Mutating a minibinder against quinol monooxygenase YgiN

The target is quinol monooxygenase YgiN from Rhodobacterales: MSAVQLTGRMTAPPERCDEVRAAMDEHIRLTRAEAGCLFFELRETEDGVFEVSELFQSRAAFDAHQTRTRASAWFRITGDLPRDYDVADL

The starting minibinder is: DEEIFERYKDRIQELFEEVMREVRKERRGGGEALQRAFREFLIAIFEYWKEAGGIEIGERVADRLRKQFRKDIKDIDKIVEEVKEKFR

Co-folded model of the target and the binder:
Amino acid sequence: MSAVQLTGRMTAPPERCDEVRAAMDEHIRLTRAEAGCLFFELRETEDGVFEVSELFQSRAAFDAHQTRTRASAWFRITGDLPRDYDVADL
Amino acid sequence: DEEIFERYKDRIQELFEEVMREVRKERRGGGEALQRAFREFLIAIFEYWKEAGGIEIGERVADRLRKQFRKDIKDIDKIVEEVKEKFR
């Protein structure tokens, strides 16, 4: 059994930032409520730079999170934005 | 198991939020409040995995957190090693 940690950043051009900002709170709420989510933080650290840090208790929990995210309003809004994520099995 | 996870999840999330709040305040290299918040966060992580039966996973989590926060938290190596020793 291994925990999974994801850290990284996503960037959005200026014209996309308002819709990303509007979608953040619900994504955060839903992710933090997921089974196996130990912590999840998503925040804009600079204009158009959105940093994420998350820890799931298991690979299964992380995979379930990814599946829900891919079907979410968050992904419909942000799925085409550039990302630089690092995922580690711990 | 699920019961153990449920007992810890809210506490761990709250402590991580406290760490992130202190990082924003302590941009000039981390104060004692940030160090205390980080220590309490790590303790909760280790308490969870000790009870769940995976203390070695807790150690690997701590090592990644050490790397993640190296530029934010003064004396982070000492803090991580102190918490590891507490649960050895």
């Amino acid at each position: 059994m291994s925990a999974v940690q994801l850290t990284g950043r996503m960037t959005a051009p200026p014209e996309r930032c308002d819709e990303v900002r509007a979608a953040m709170d619900e994504h955060i709420r839903l992710t933090r409520a997921e089974a196996g989510c130990l912590f999840f933080e998503l925040r804009e650290t600079e204009d158009g730079v959105f940093e994420v840090s998350e820890l799931f208790q298991s690979r299964a929990a992380f995979d379930a999170h990814q599946t829900r995210t891919r079907a979410s309003a968050w992904f419909r809004i942000t799925g085409d934005l550039p990302r630089d994520y690092d995922v580690a099995d711990l | 198991d699920e019961e153990i996870f449920e007992r810890y999840k809210d506490r761990i999330q709250e402590l991580f939020e406290e760490v992130m709040r202190e990082v924003r305040k302590e941009r000039r290299g981390g104060g004692e409040a940030l160090q205390r918040a980080f220590r309490e966060f790590l303790i909760a992580i280790f308490e969870y995995w000790k009870e769940a039966g995976g203390i070695e996973i807790g150690e690997r989590v701590a090592d990644r957190l050490r790397k993640q926060f190296r530029k934010d938290i003064k004396d982070i190596d000492k803090i991580v090693e102190e918490v590891k020793e507490k649960f050895r």

None of these binders has been made or tested; all structures and binding effects are computed predictions.

The first candidate carries F41T. In the starting design, Phe41 on the binder's second helix rests against target Phe39. What does this mutation do to binding?

Prediction: Binding is about the same. Thr41 has no lasting contact with the target, while binder Gln13 moves its hydrogen bond from the backbone of target Phe40 to that of Cys37 and meets target Leu38. The ring at position 41 seems dispensable. The starting design remains the running best.

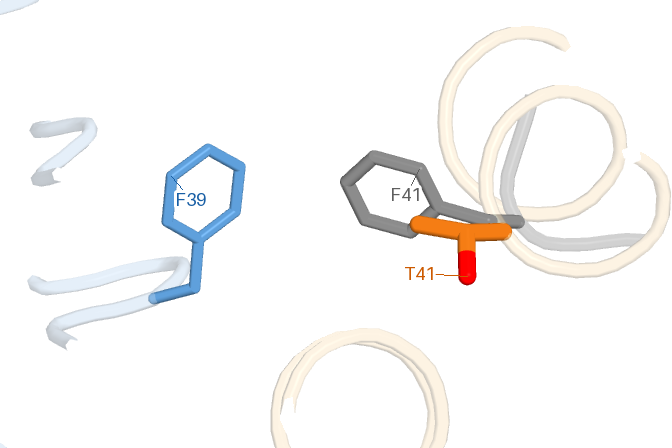
F41T beside target Phe39, with the old side chain in gray, the new one in orange and the target in blue. Dashes in these pictures mark polar contacts in a single prediction; the text counts only contacts that most of the models share.

On the binder's third helix, Arg60 lies against target Leu90 and hydrogen-bonds to its backbone. Binder Arg64 forms a salt bridge with target Asp86, hydrogen-bonds to Gln5 and touches Ala88 and Leu90. Is a candidate with R60Q and R64E worth synthesizing for tighter binding?

Prediction: No, it probably binds worse. Both new residues keep the packing, but the hydrogen bonds and salt bridge disappear. Placing a negative charge near target Asp86 is a plausible cause, although the two mutations are not separated here.

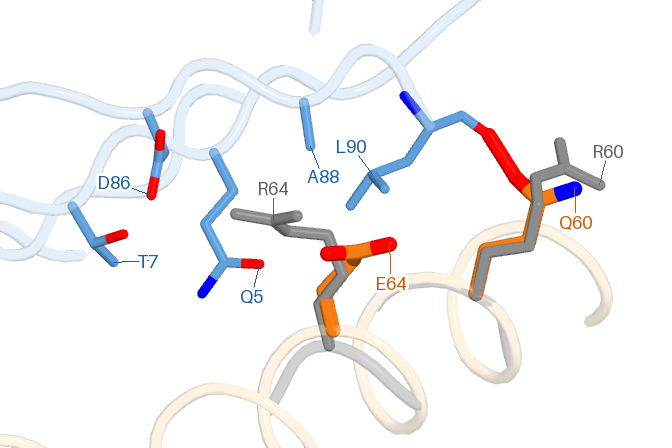
R60Q and R64E with target Gln5, Asp86, Ala88 and Leu90.

Binder Phe5, on the first helix, contacts target Gly36, Cys37, Leu38 and Gln57, while binder Val61, on the third, contacts target Leu55 and Leu90. Do F5Y and V61I together make a weaker binder?

Prediction: No, binding is essentially unchanged. Both positions keep their partners, and Tyr5 adds hydrogen bonds to the target backbone at Glu34, Gly36 and Cys37. Binder Arg24 also pairs with target Glu41, and binder Ile57 meets target Leu90. The added polar contacts may only repay the cost of displacing water. Neither mutation is kept.

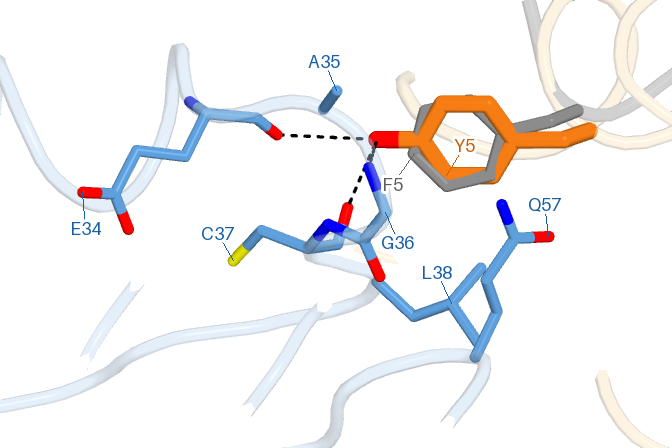
F5Y with target Glu34, Gly36, Cys37, Leu38 and Gln57.

Ile12, on the binder's first helix, sits against target Leu38 and Phe39, and binder Arg64 reaches target Gln5, Asp86, Ala88 and Leu90. How does combining I12Y with R64K affect binding?

Prediction: Binding is greatly reduced. The candidate cannot be placed reliably on the target, so its contacts are unknown. Tyrosine may be too bulky or polar for the hydrophobic site that isoleucine occupies, but this pair alone cannot assign the blame.

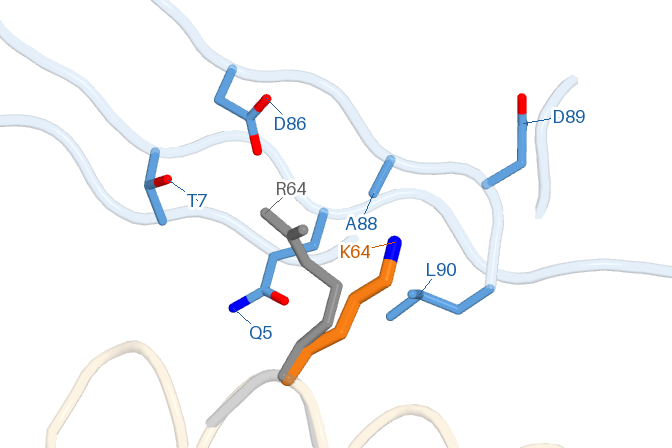
R64K, laid onto the earlier design's pose, with target Gln5, Asp86, Ala88 and Leu90.

R64G removes the binder side chain that bridges to target Asp86 and hydrogen-bonds to Gln5. Is this candidate worth making if the goal is tighter binding?

Prediction: Probably not; binding looks unchanged. Gly64 only grazes target Gln5, and binder Gln68 gains a contact with target Thr7. The starting design apparently manages without the arginine's interactions, which suggests that the earlier R60Q and R64E pair suffers from something beyond a missing salt bridge.

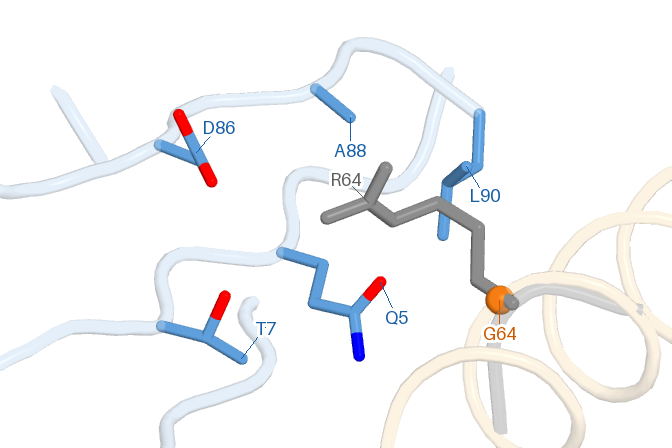
R64G with target Gln5, Thr7 and Asp86.

Glu17, on the binder's first helix, forms a salt bridge with target Arg32. Does E17V weaken binding?

Prediction: No, binding stays about level. Val17 makes only glancing contact with the arginine. Salt bridges open to water often contribute little overall, and this may be such a case.

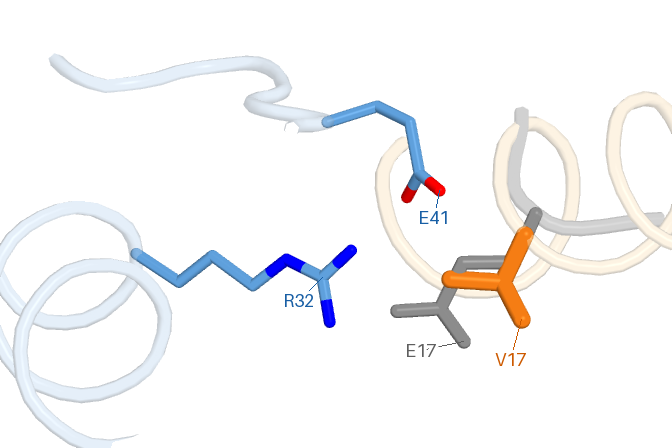
E17V with target Arg32 and Glu41.

Ile73 lies in a binder loop and has no persistent contact with the target. What is the binding consequence of I73V?

Prediction: Binding is effectively unaltered. Val73 also stays clear of the target, so the lost methyl group presumably has little bearing on the interface.

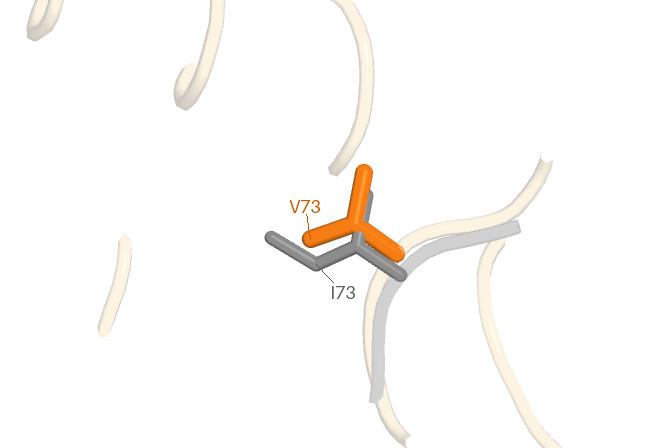
I73V, with no target residue near enough to show.

Binder Arg60 touches target Leu90 and donates a hydrogen bond to its backbone. Would R60A be worth synthesizing to improve affinity?

Prediction: Probably not; affinity looks much the same. Ala60 loses the hydrogen bond but still touches the leucine, suggesting that neither that bond nor the positive charge is essential.

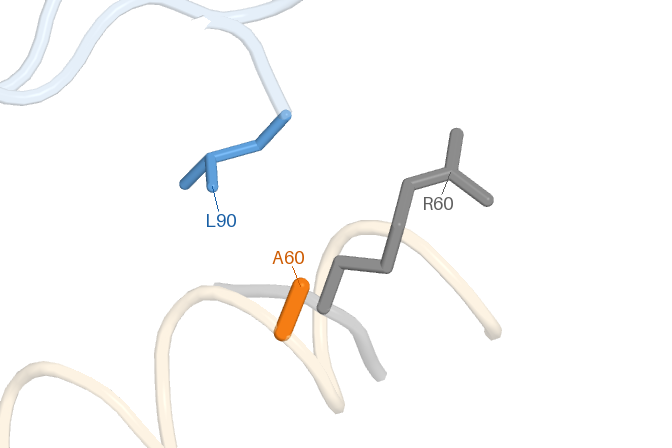
R60A beside target Leu90.

R64K now comes alone, replacing the binder arginine that contacts target Gln5, Asp86, Ala88 and Leu90. Is the result a weaker binder?

Prediction: No, binding is about unchanged. Lys64 retains the salt bridge to Asp86 and the contact with Leu90, while giving up the other two partners. Since lysine is tolerated, I12Y becomes the likely source of the large loss when the two are combined. The running best is still the starting design.

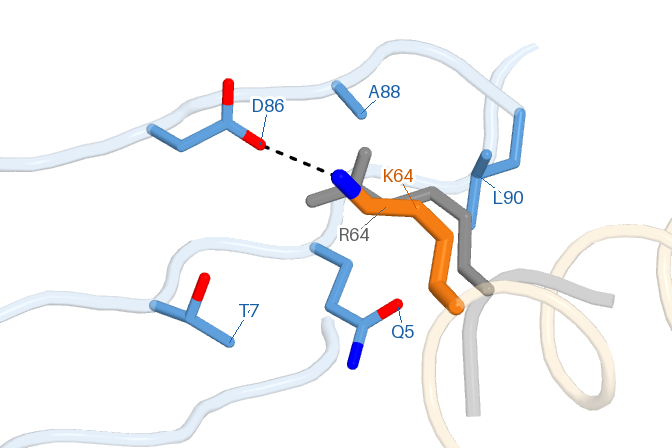
R64K with target Gln5, Asp86, Ala88 and Leu90.

Trp49, on the binder's second helix, lies against target Ala3, Leu38 and Gln57. Binder Ile57, on the third, only brushes target Met1, Ser2, Ala3 and Leu90. What do W49F and I57V together do to binding?

Prediction: Binding is enhanced, and this candidate becomes the running best. Phe49 contacts target Ala3 and Leu55, and Val57 settles against target Leu90, which binder Val61 releases. Binder Ile45 meets target Phe39, binder Gln13 trades its backbone partner from target Phe40 to Arg32 and Cys37, and binder Arg24 is no longer close to the like charge of target Arg43. The smaller hydrophobic side chains may let the helices seat better, though neither mutation can be credited alone.

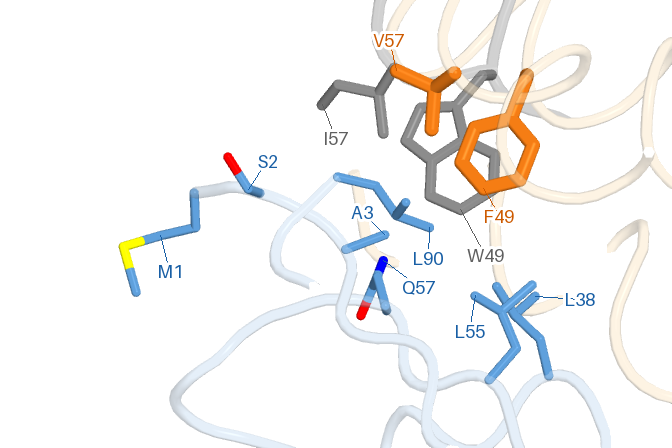
W49F and I57V with target Ala3, Leu38, Leu55, Gln57 and Leu90.

On the third helix of this new running best, Leu65 touches target Phe39 and Phe69 leans on target Arg43. Is a candidate adding L65D and F69V worth making for tighter binding?

Prediction: No, it probably binds far worse. No dependable bound arrangement emerges. Burying a charged aspartate beside an aromatic ring could be costly, and shrinking Phe69 could loosen the interface or the binder's own core. Either or both may be responsible.

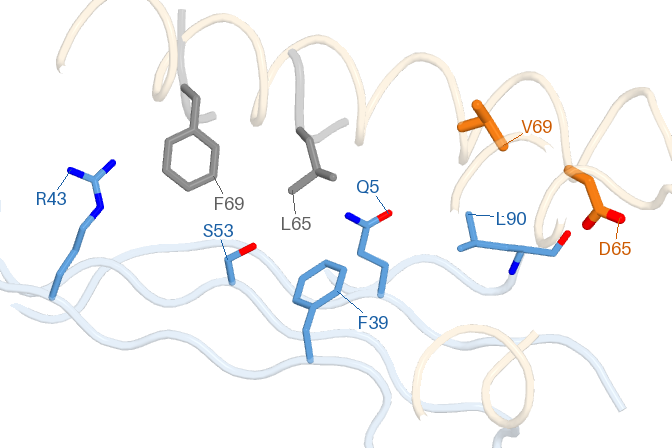
L65D and F69V, laid onto the earlier design's pose, with target Gln5, Phe39, Arg43 and Ser53.

The ring of binder Phe5 still lies across target Gly36, Cys37, Leu38 and Gln57. Does F5V make the binder weaker?

Prediction: No, stronger, and F5V joins W49F and I57V in the running best. Val5 keeps all those partners except Cys37. Binder Lys9 gains a hydrogen bond to the backbone of target Glu34, and binder Gln13 returns to the backbone of target Phe40. Binder Val61 regains target Leu90, while binder Leu65 eases off target Phe39. A compact side chain may let the first helix fit better along the target's loop.

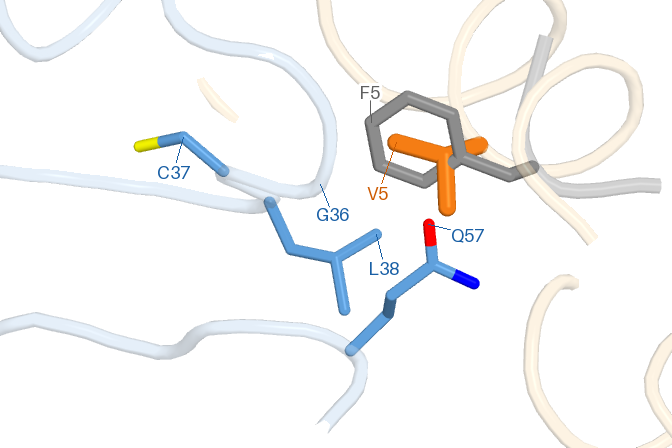
F5V with target Gly36, Cys37, Leu38 and Gln57.

Tyr48, on the binder's second helix, presses against target Leu38. How does binding respond to Y48M?

Prediction: Binding is sharply reduced, and the tyrosine stays. Met48 still reaches Leu38, but binder Phe16 loses its contact with target Ser53. These small changes do not readily explain so large a drop. Perhaps the rigid ring braces the interface in a way that flexible methionine cannot.

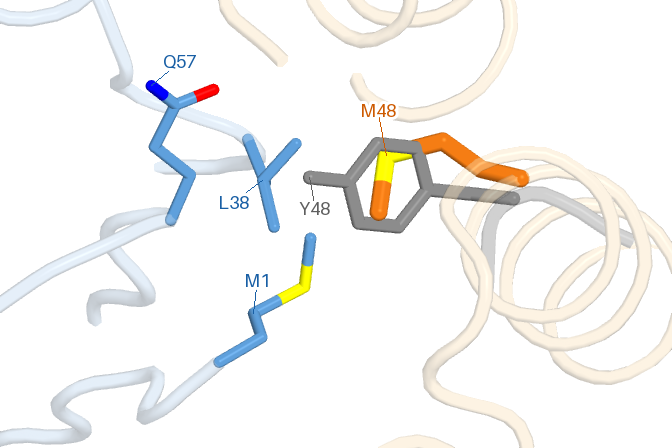
Y48M with target Met1, Leu38 and Gln57.

In the running best, Arg60 still rests on target Leu90 and hydrogen-bonds to its backbone. Does R60L merit synthesis if tighter binding is the aim?

Prediction: Yes, it likely binds better, and R60L is carried into the running best. Leu60 keeps the contact with Leu90 and forgoes the hydrogen bond. Alanine brings no gain here in the starting design, so leucine's larger nonpolar surface may be what helps, although the two mutations are made in different backgrounds.

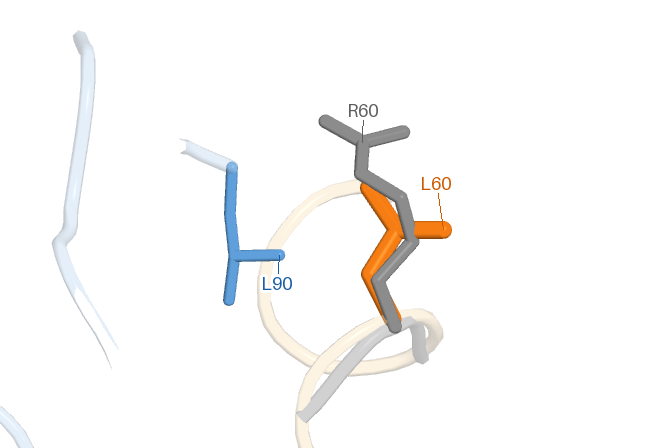
R60L beside target Leu90.

Glu6, on the binder's first helix, has no regular partner on the target. Does E6L weaken binding?

Prediction: No, binding holds about steady. Leu6 finds no partner either, and a new packing contact between binder Glu17 and target Arg32 brings no evident benefit. A hydrophobic residue probably needs a surface to cover before it can help. The mutation is not kept.

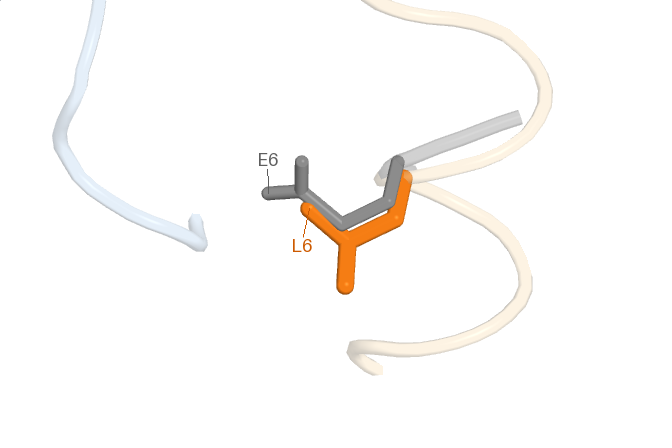
E6L, with no target residue close enough to draw.

Glu26 sits in a binder loop without any sustained target contact. What effect does E26Y have on binding?

Prediction: Binding is much as before, and the running best stands. Tyr26 does not engage the target either, which probably explains why exchanging a charge for a ring matters so little.

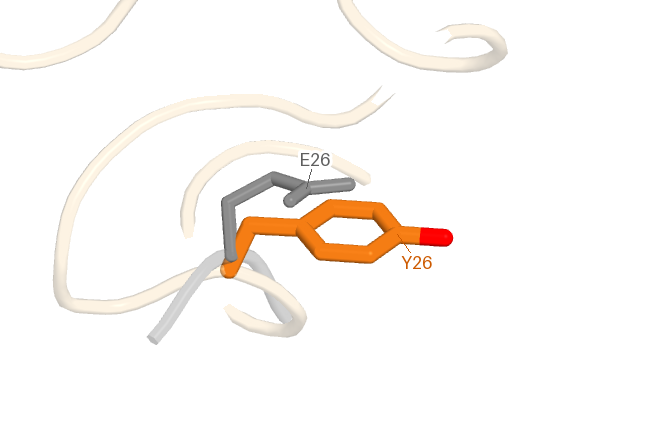
E26Y, with no target residue in range.

Binder Leu65, on the third helix, now only skims target Gln5, Phe39 and Ser53. Is L65F worth synthesizing for a tighter complex?

Prediction: No, it probably binds much worse and is set aside. Phe65 does contact target Phe39, binder Lys9 meets target Leu38, and binder Arg64 hydrogen-bonds to target Gln5. However, binder Ile45 loses its hold on Phe39. The larger ring may crowd the packing around that target residue, at a cost the added contacts cannot offset.

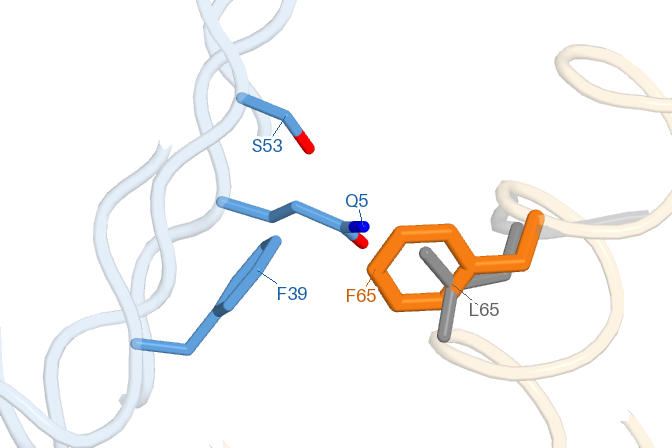
L65F with target Gln5, Phe39 and Ser53.

In the running best, Arg64 lies along target Gln5 and Ala88 and forms a salt bridge with Asp86. Does R64S make this a weaker binder?

Prediction: Yes, far weaker. Ser64 makes only a hydrogen bond to target Gln5. The lost salt bridge and packing cannot be the whole explanation, because glycine gives them up harmlessly in the starting design. The intervening mutations may have made the binder more reliant on Arg64, but the contacts do not settle this.

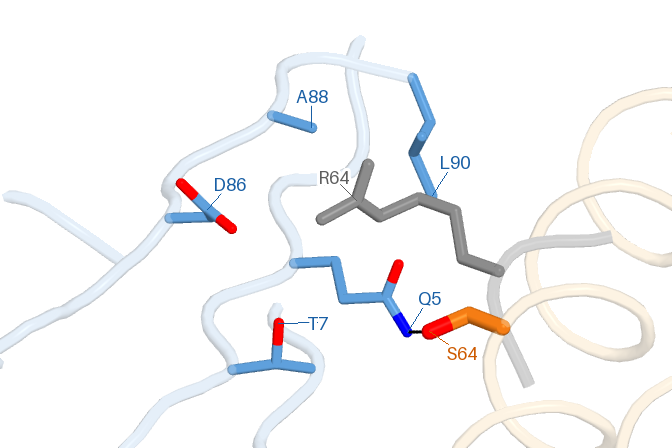
R64S with target Gln5, Asp86 and Ala88.

The best design overall carries F5V, W49F, I57V and R60L, and is predicted to bind far better than the starting design: DEEIVERYKDRIQELFEEVMREVRKERRGGGEALQRAFREFLIAIFEYFKEAGGIEVGELVADRLRKQFRKDIKDIDKIVEEVKEKFR

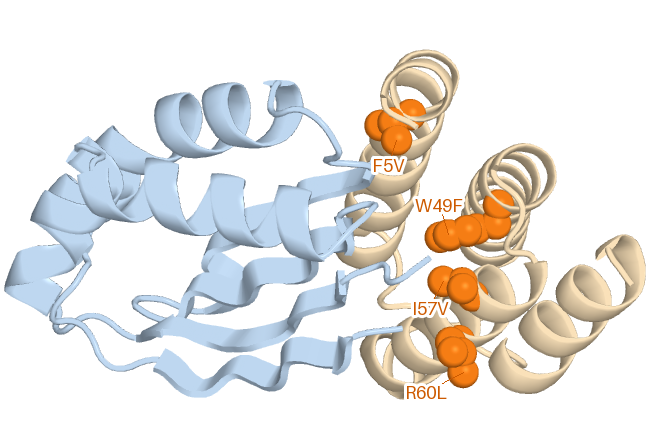
The final complex, with the target in pale blue, the binder in pale orange and the side chains that differ from the start as orange spheres.

Against this target, the predictions favor a closely fitted hydrophobic cover for target Leu38 and Phe39, supplied by binder Ile12, Phe16, Ile45 and Tyr48. Nearby, binder Lys9 and Gln13 hydrogen-bond to the target backbone, though neither is mutated here. Around this center, the favored side chains are nonpolar and no larger than needed: valine at binder position 5 against the target's Gly36 loop, phenylalanine at 49 together with valine at 57 toward target Ala3, Leu55 and Leu90, and leucine at 60 against that same Leu90.

The predictions also favor keeping binder Leu65 and, in the final design, Arg64 opposite target Asp86. They argue against methionine at binder position 48, phenylalanine at 65, serine at 64 and probably tyrosine at 12. Acidic residues at 64 or 65 are suspect too, although each appears only alongside another mutation. Little is expected from changes at positions 6, 26 and 73, which lie off the interface, and extra contacts alone are no guarantee of better predicted binding.